The target is a STAS domain-containing protein from a Verrucomicrobiota bacterium.

Target sequence: MTADPMFEVRSDTVRNLVRIRYLGHVTAAGMKACRAQVETQLPAMRAGFTVLTDLSGLESMDLDCVGHLTRIMDLSRAKGIGTVVRVIPDPSKDIGFKILSIIHYRRGVKIVTCDTLAAAERALKAPAR

Starting binder sequence: DERRRDSLVFRVPNPRVLRFVQRAFYRLFGRFRIFSEDIVIALLEYLRRAGNDPEEIRRGLRHFRFELRRRRRR

Folding the sequences together gives this model.
């Protein structure tokens, strides 16, 4: 018997993509572990890479996670992130991540919010088709 | 005693308020590169409490812009 994961991090060097998925109630300790995983995977990314963040399974995320999210976003910006895609079925709940994205990415980073993973997958292919 | 109800994920049901926040934030805070964690947390708590009141949101954003300018000068 294992505890349900709070996050999954996967990278795809061919697509120049980091995929993050949050699940259930994400604590600061869980976000710290997520940060550590992102830190190990960022060196394989190239400038212009995309982060896809799937929030569809996320119920809550402690405000104490802000420091770890800040670090993830700062490292991503320093590595040259080009696009952020967020999957959030209820866009009325996107305010926290939207504010953090504006603070840490500002200019030069494309921010796309989708309500389904299918829509996000389509966004990852446009305009690169 | 732990208040786990404070979350980064909270509802702002009015889509006009969401768009307003995004545009106002870009305009007011687009030049700031570094935020202290405590100010970001306080801003998010304020926005959660302000809900769908555009004037409260605008007031709060102006206040936090002033705080960011003060800290940048140090």
């Amino acid at each position: 018997m294992t505890a349900d994961p709070m996050f999954e991090v996967r990278s795809d060097t061919v697509r120049n993509l980091v995929r993050i998925r949050y699940l259930g109630h994400v604590t600061a300790a869980g976000m710290k572990a997520c940060r550590a995983q992102v830190e190990t995977q960022l060196p394989a990314m190239r400038a212009g890479f995309t982060v896809l963040t799937d929030l569809s399974g996320l119920e809550s995320m402690d405000l104490d996670c802000v420091g770890h999210l800040t670090r993830i976003m700062d490292l991503s910006r320093a590595k040259g992130i080009g696009t952020v895609v967020r999957v959030i079925p209820d866009p009325s709940k996107d305010i926290g991540f939207k504010i953090l994205s504006i603070i840490h990415y500002r200019r030069g980073v494309k921010i796309v919010t989708c309500d389904t993973l299918a829509a996000a997958e389509r966004a990852l292919k446009a305009p690169a088709r | 005693d732990e208040r786990r109800r404070d979350s980064l994920v909270f509802r702002v049901p009015n889509p006009r308020v969401l768009r307003f926040v995004q545009r106002a934030f870009y305009r007011l805070f687009g030049r700031f590169r570094i935020f202290s964690e405590d100010i970001v947390i306080a801003l998010l708590e304020y926005l959660r409490r302000a809900g769908n009141d555009p004037e409260e949101i605008r007031r709060g954003l102006r206040h936090f812009r002033f705080e960011l300018r003060r800290r940048r000068r140090r």

All structures and binding effects described here are computed predictions, not measurements.

Problem 1. In the binder's first helix, L18 rests against target S92 and I95, V21 against I95, and Q22 against K98. Do L18V, V21W and Q22S together improve the predicted fit to the target?

Solution. No, predicted binding worsens, and the starting design stays. The variant cannot be placed reliably on the target. Tryptophan may crowd target I95 while the two shorter side chains give up contact, but these effects cannot be separated.

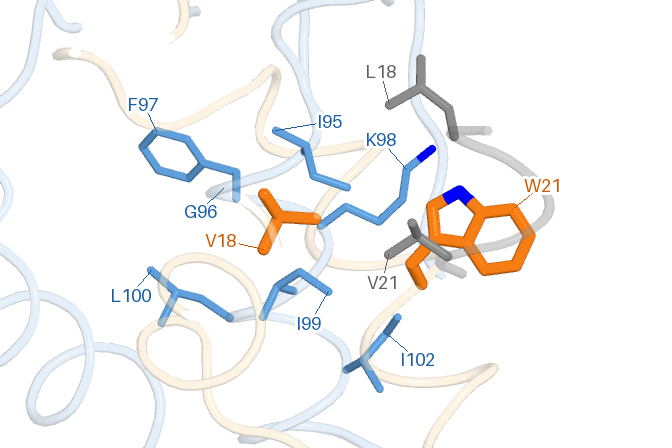
V21W and L18V, overlaid on the earlier pose near target I95, K98 and I99, with old side chains gray, new ones orange and target residues blue. Each close-up shows one of several predicted models, with close polar atoms joined by dashes; only those that persist from model to model count as bonds in the text.

Problem 2. Binder loop residue S7 hydrogen-bonds to the backbone of target M61. Is it correct to say that S7L is predicted to outperform the best design so far?

Solution. Incorrect; it is predicted to underperform, and its position on the target becomes uncertain. Leucine has no hydroxyl, so the likely cost is a lost hydrogen bond, extra bulk near the target backbone, or both.

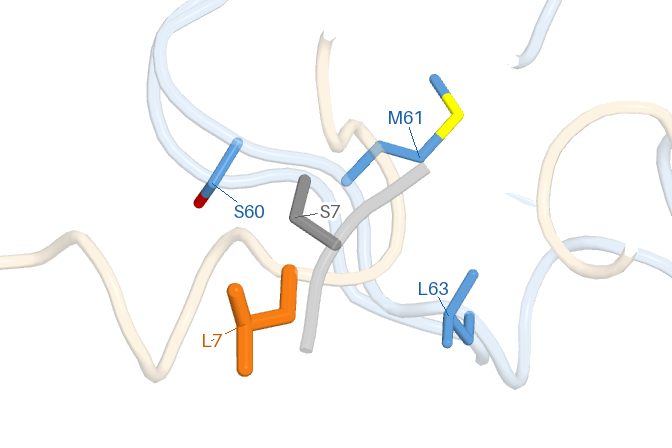
S7L, overlaid on the earlier pose beside target S60, M61 and L63.

Problem 3. Binder loop residue R5 has no consistent partner on the target. Good or bad for predicted binding: R5A?

Solution. Bad. No dependable bound arrangement emerges. The swap removes a positive charge, but the starting contacts do not explain the loss.

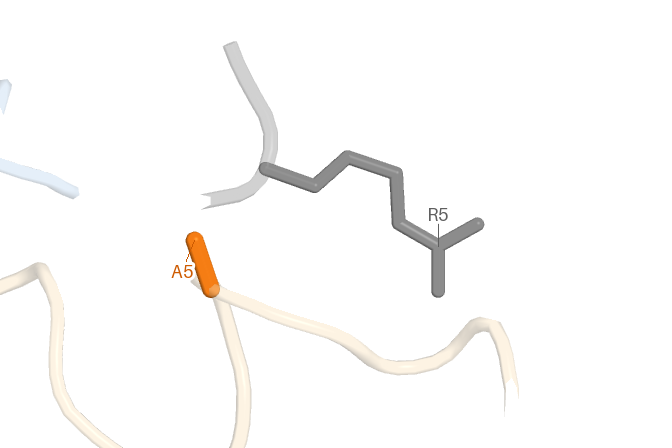
R5A, overlaid on the earlier pose, with no target residue close enough to draw.

Problem 4. Binder S7 bonds to the target's M61 backbone, loop residue R33 lies near the like charges of target R77 and R106, and I41 in the second helix touches target L63 and V66. Do S7Y, R33Q and I41Y improve complementarity?

Solution. No, computed binding worsens, and the new contacts are unresolved. Any relief of charge repulsion by glutamine may be outweighed by having to fit two large rings at the interface.

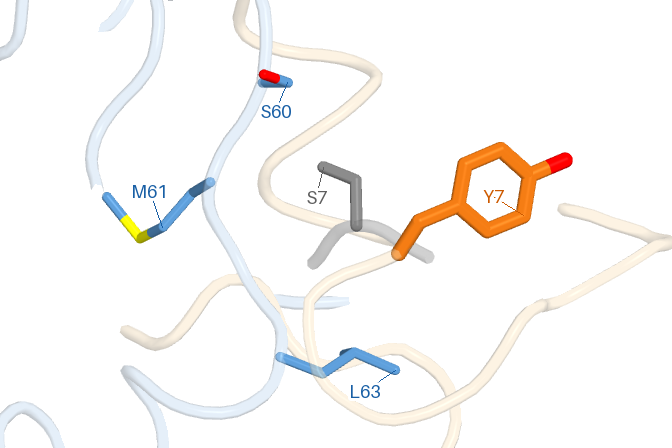
S7Y, superimposed on the earlier pose near target S60, M61 and L63.

Problem 5. Near binder S7 and its bond to target M61, V9 touches target L58 and K93, while helical L18 meets target S92 and I95. Is the S7E, V9D, L18Q variant expected to outperform the best design so far?

Solution. No, it is expected to bind less well, with no clear placement. Two nonpolar contacts become polar or charged, and partly burying the new carboxylates could be costly, even with target K93 nearby.

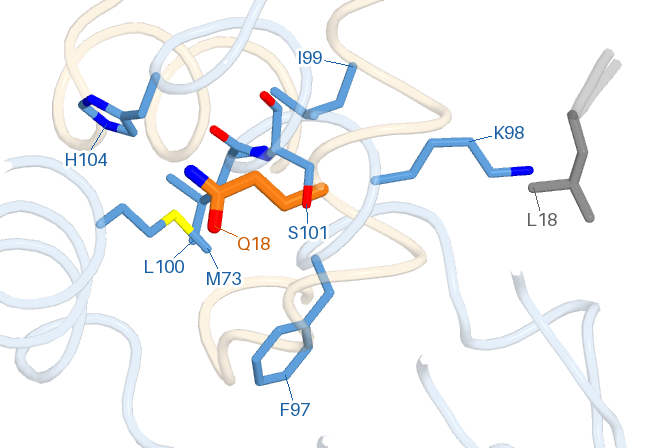
L18Q, overlaid on the earlier pose, with target F97, K98, I99 and L100.

Problem 6. Binder loop residue F32 only grazes target I103 and R106. Good or bad for predicted binding: F32D?

Solution. Bad. Aspartate might seem a natural partner for target R106, but the model gives no trustworthy complex. The ring may help support the binder's own loop; its faint target contacts explain little.

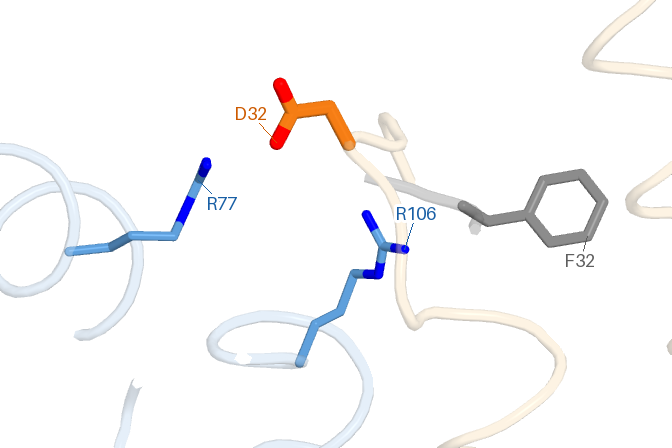
F32D, superimposed on the earlier pose near target R77 and R106.

Problem 7. Binder D6 lies against target L63, S7 bonds to target M61, and V21 touches target I95. Do D6W, S7Y and V21I improve the interface?

Solution. No, modelled binding worsens, and the docking is uncertain. All three side chains grow, and adjacent aromatic rings may crowd the loop where it runs along the target. No single swap can be blamed.

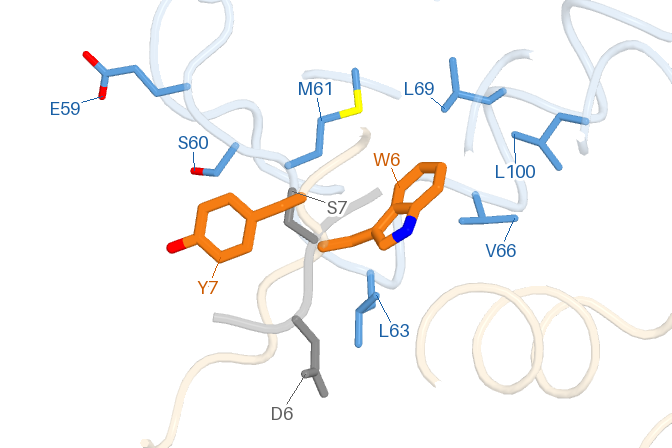
D6W and S7Y with target S60, M61, L63 and V66.

Problem 8. Binder S7 bonds to target M61, loop residue P13 brushes target S92, and R33 leans on target R106. Is it correct that S7L, P13Y and R33Q together outperform the best design so far?

Solution. Incorrect; the variant underperforms in the prediction and lacks a settled position. S7L is already unfavorable alone and may account for this. Its companions do not rescue it, though their own effects remain unknown.

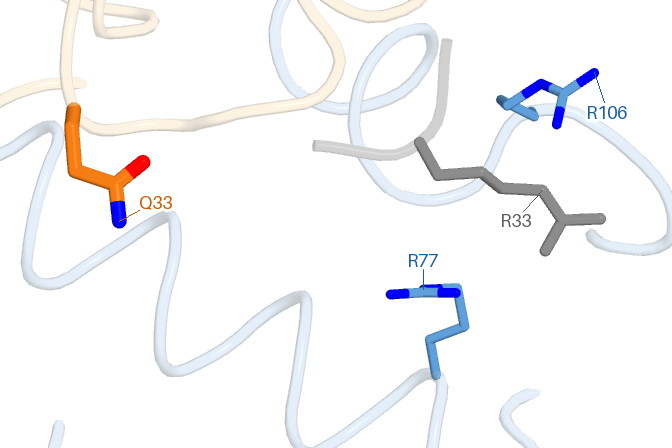
R33Q, overlaid on the earlier pose beside target R77 and R106.

Problem 9. Binder L8 pairs backbones with target M61 and nestles among M61, L63, G96, F97 and L100. In a later binder loop, G30 skims target R106 and R107, and F35 touches target I103. Good or bad for predicted binding: L8F, G30W and F35L?

Solution. Bad. The new contacts cannot be assigned reliably. Phenylalanine may overfill the leucine's pocket, although losing a flexible glycine or the F35 ring could also matter.

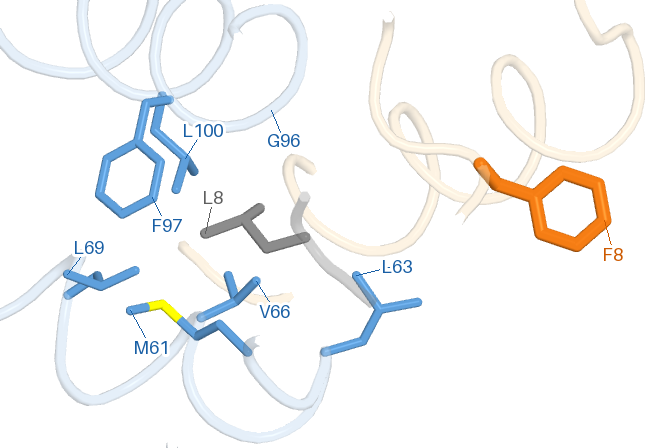
L8F, overlaid on the earlier pose among target M61, L63, F97 and L100.

Problem 10. Binder V12 pairs backbones with target S92 and, like L18, touches target I95. V40 in the second helix meets target V66 and I103. Do V12D, L18Q and V40Y improve complementarity?

Solution. No, predicted binding worsens, so the starting design still stands. The complex is poorly defined. Polar groups probably cover target I95 less well, and tyrosine may be too large for position 40.

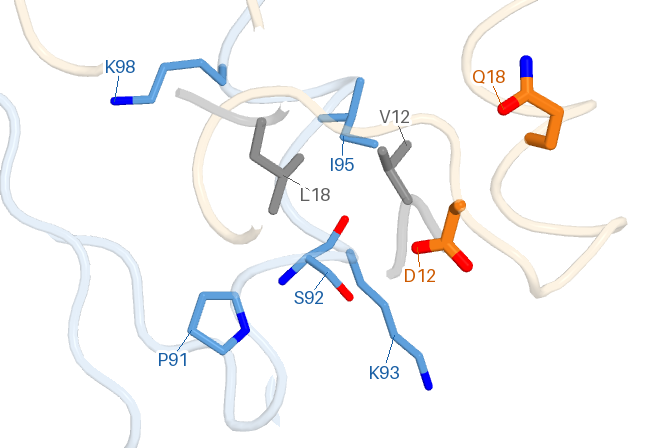
V12D and L18Q with target S92, K93, I95 and K98.

Problem 11. Binder V9 touches target L58 and K93, while Q22 and Y26 in the first helix touch target K98 and I102, respectively. Is it correct that the V9N, Q22E, Y26R variant outperforms the best design so far?

Solution. Correct; it is predicted to bind far better, and all three swaps carry forward. Binder N9 hydrogen-bonds to the backbone of target E59 and M61 and sits against L58, S60 and F97. Binder E22 keeps the contact with target K98 and adds a salt bridge, while R26 still rests on target I102.

A small amide plausibly suits the available backbone groups of the target loop, and glutamate complements lysine with almost no change in shape. Arginine's long stem may stand in for the tyrosine ring. Because the swaps come together, none can take sole credit.

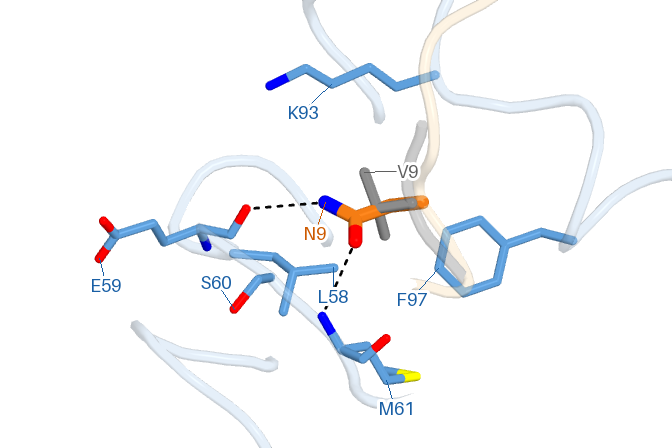
V9N with target L58, E59, S60, M61 and F97.

Problem 12. F66, in the binder's third helix, makes no lasting contact with the target. Good or bad for predicted binding: F66R?

Solution. Good, and the swap joins the best design so far. R66 makes no lasting contact either, so the interface does not explain the gain. Arginine may simply suit this helix or its exposure to water better.

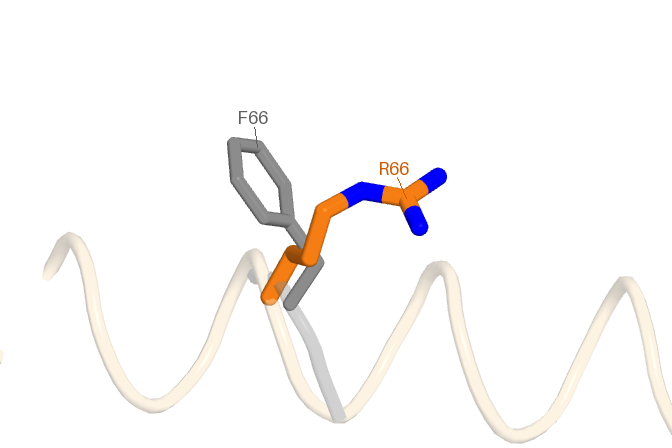
F66R, with no target residue near enough to draw.

Problem 13. F29, in the binder's first helix, also lacks a regular target partner. Does F29L improve the fit?

Solution. No, predicted binding becomes far worse, and F29 stays. Binder L29 now touches target I102 and R106, but binder F25 loses its contact with I102. The F29 ring may therefore position its neighbors, a role that new contacts need not replace.

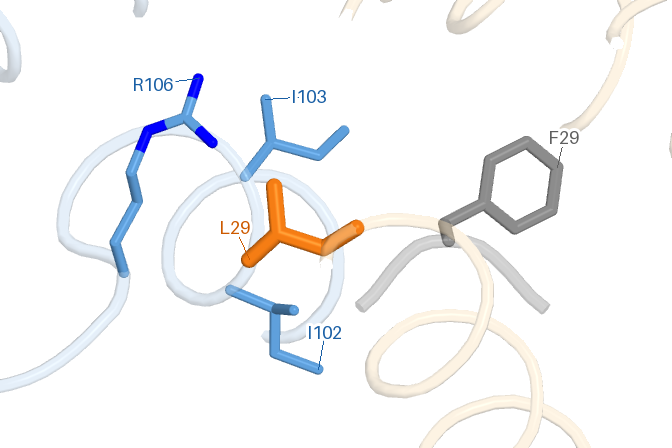
F29L with target I102, I103 and R106.

Problem 14. Binder E22 forms a salt bridge with target K98, and F35 and V40 both touch target I103. Is the E22Q, F35N, V40W variant expected to outperform the best design so far?

Solution. No, it is expected to bind far worse and has no convincing placement. Restoring glutamine removes the charge needed for the salt bridge. Meanwhile, a polar asparagine and a bulky tryptophan probably disrupt the nonpolar fit around target I103.

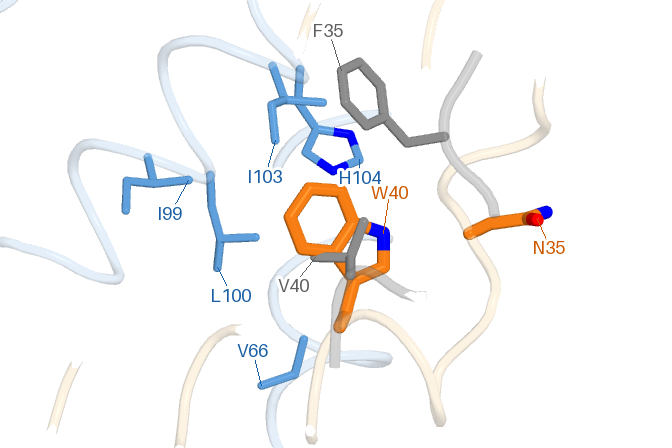
V40W and F35N with target V66, I99, L100 and I103.

Problem 15. Binder S7 now only brushes target S60, M61 and L63, P13 grazes target S92, and F29 has no persistent contact. Good or bad for predicted binding: S7L, P13F and F29L?

Solution. Very bad, with no reliable bound structure. S7L and F29L have each been unfavorable alone, which may be explanation enough. The effect of replacing the rigid proline is not isolated.

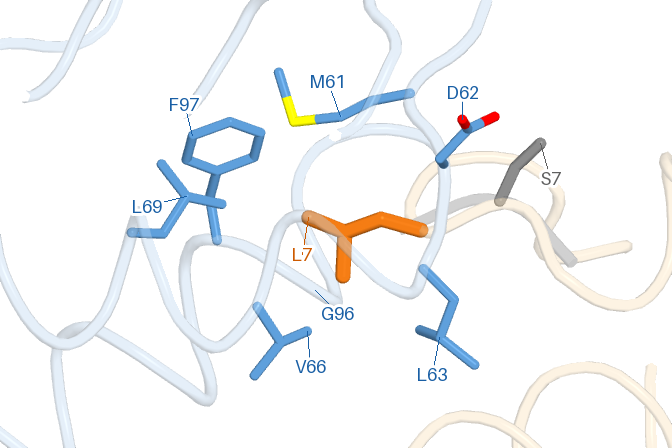
S7L with target M61, D62, L63 and V66.

Problem 16. Binder loop residue F10 covers target I95, F25 in the first helix spans target I99, I102 and I103, and F35 also meets I103. Do F10L, F25Y and F35Q improve complementarity?

Solution. No, computed binding worsens greatly, and the binder's position is unclear. These isoleucines offer nonpolar side chains, so shrinking one partner and adding polar groups to the others likely spoils the match.

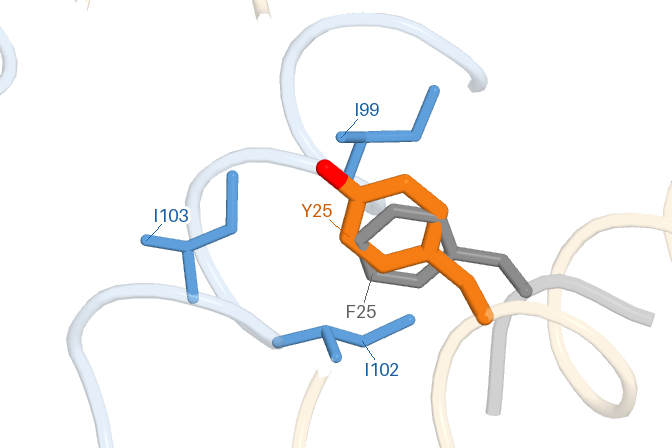
F25Y with target I99, I102 and I103.

Problem 17. Binder V12 pairs backbones with target S92, while V40 and E45 in the second helix touch target I103 and L63, respectively. Is it correct that V12L, V40A and E45A outperform the best design so far?

Solution. Incorrect; predicted binding is far poorer, and the contacts are unresolved. Alanine favors helices but may be too short to reach the target here. Leucine could also shift the loop's backbone pairing.

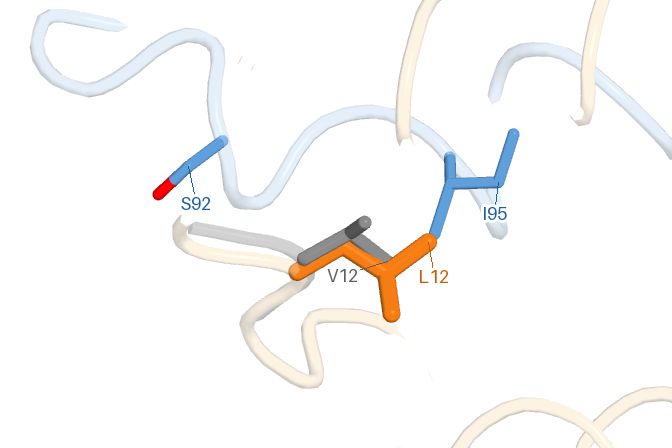
V12L with target S92 and I95.

Problem 18. Binder R5 now hydrogen-bonds to target H25, and F10 covers target I95. Binder R11 forms a salt bridge with target D90, bonds to S92 and lies along K93. Good or bad for predicted binding: R5A, F10R and R11S?

Solution. Very bad, and no well-defined complex results. Alanine and serine cannot reproduce the arginines' reach or charge, while R10 would put a charge beside nonpolar target I95. All may contribute, but only R5A has been tested alone.

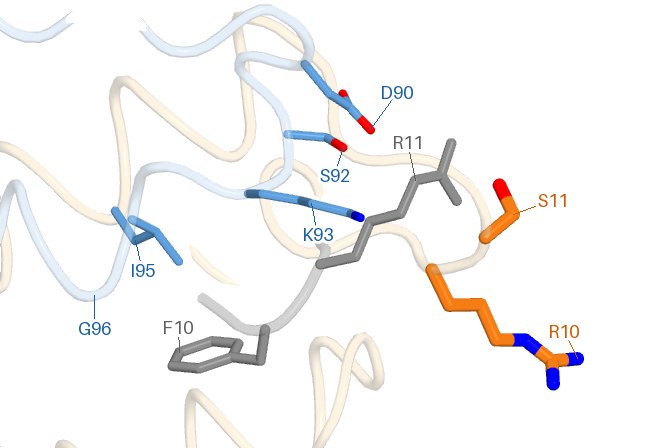
R11S and F10R, overlaid on the earlier pose near target D90, S92, K93 and I95.

The overall best design carries V9N, Q22E, Y26R and F66R. Its interface is modelled with confidence, and it is predicted to bind far better than the start.

Final binder sequence: DERRRDSLNFRVPNPRVLRFVERAFRRLFGRFRIFSEDIVIALLEYLRRAGNDPEEIRRGLRHFRRELRRRRRR

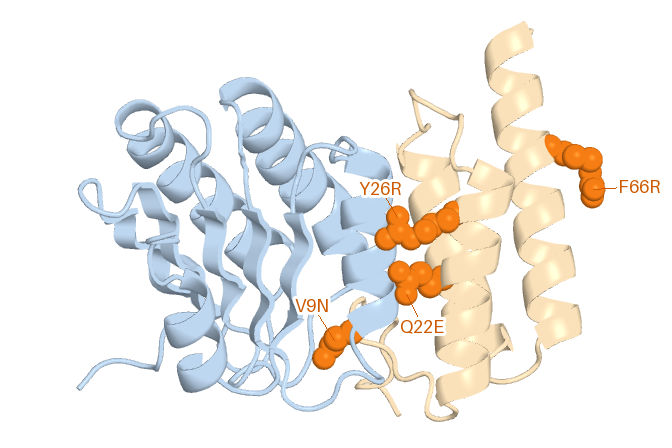
The final complex, with the target pale blue, the binder pale orange and the changed side chains as orange spheres.

The predictions favor a binder loop whose backbone pairs with target L63, M61 and S92 through positions 6, 8 and 12. Along it, they favor leucine at 8 in the nonpolar pocket, a small amide at 9 for the target's E59 and M61 backbone, and arginines at 5 and 11 for target H25 and D90. An acid at 22 complements target K98.

They also favor closely fitted nonpolar side chains: binder F10, L18 and V21 around target I95; F25, F35 and V40 around target I103; and I41 and L44 against target V66 and L63. Arginine is accommodated at 26 and preferred to phenylalanine at 66.

Single swaps argue against R5A, S7L, F29L and F32D, even where direct contact is sparse. Combined swaps suggest, less specifically, avoiding extra bulk, shortened side chains or polar groups at the nonpolar contacts.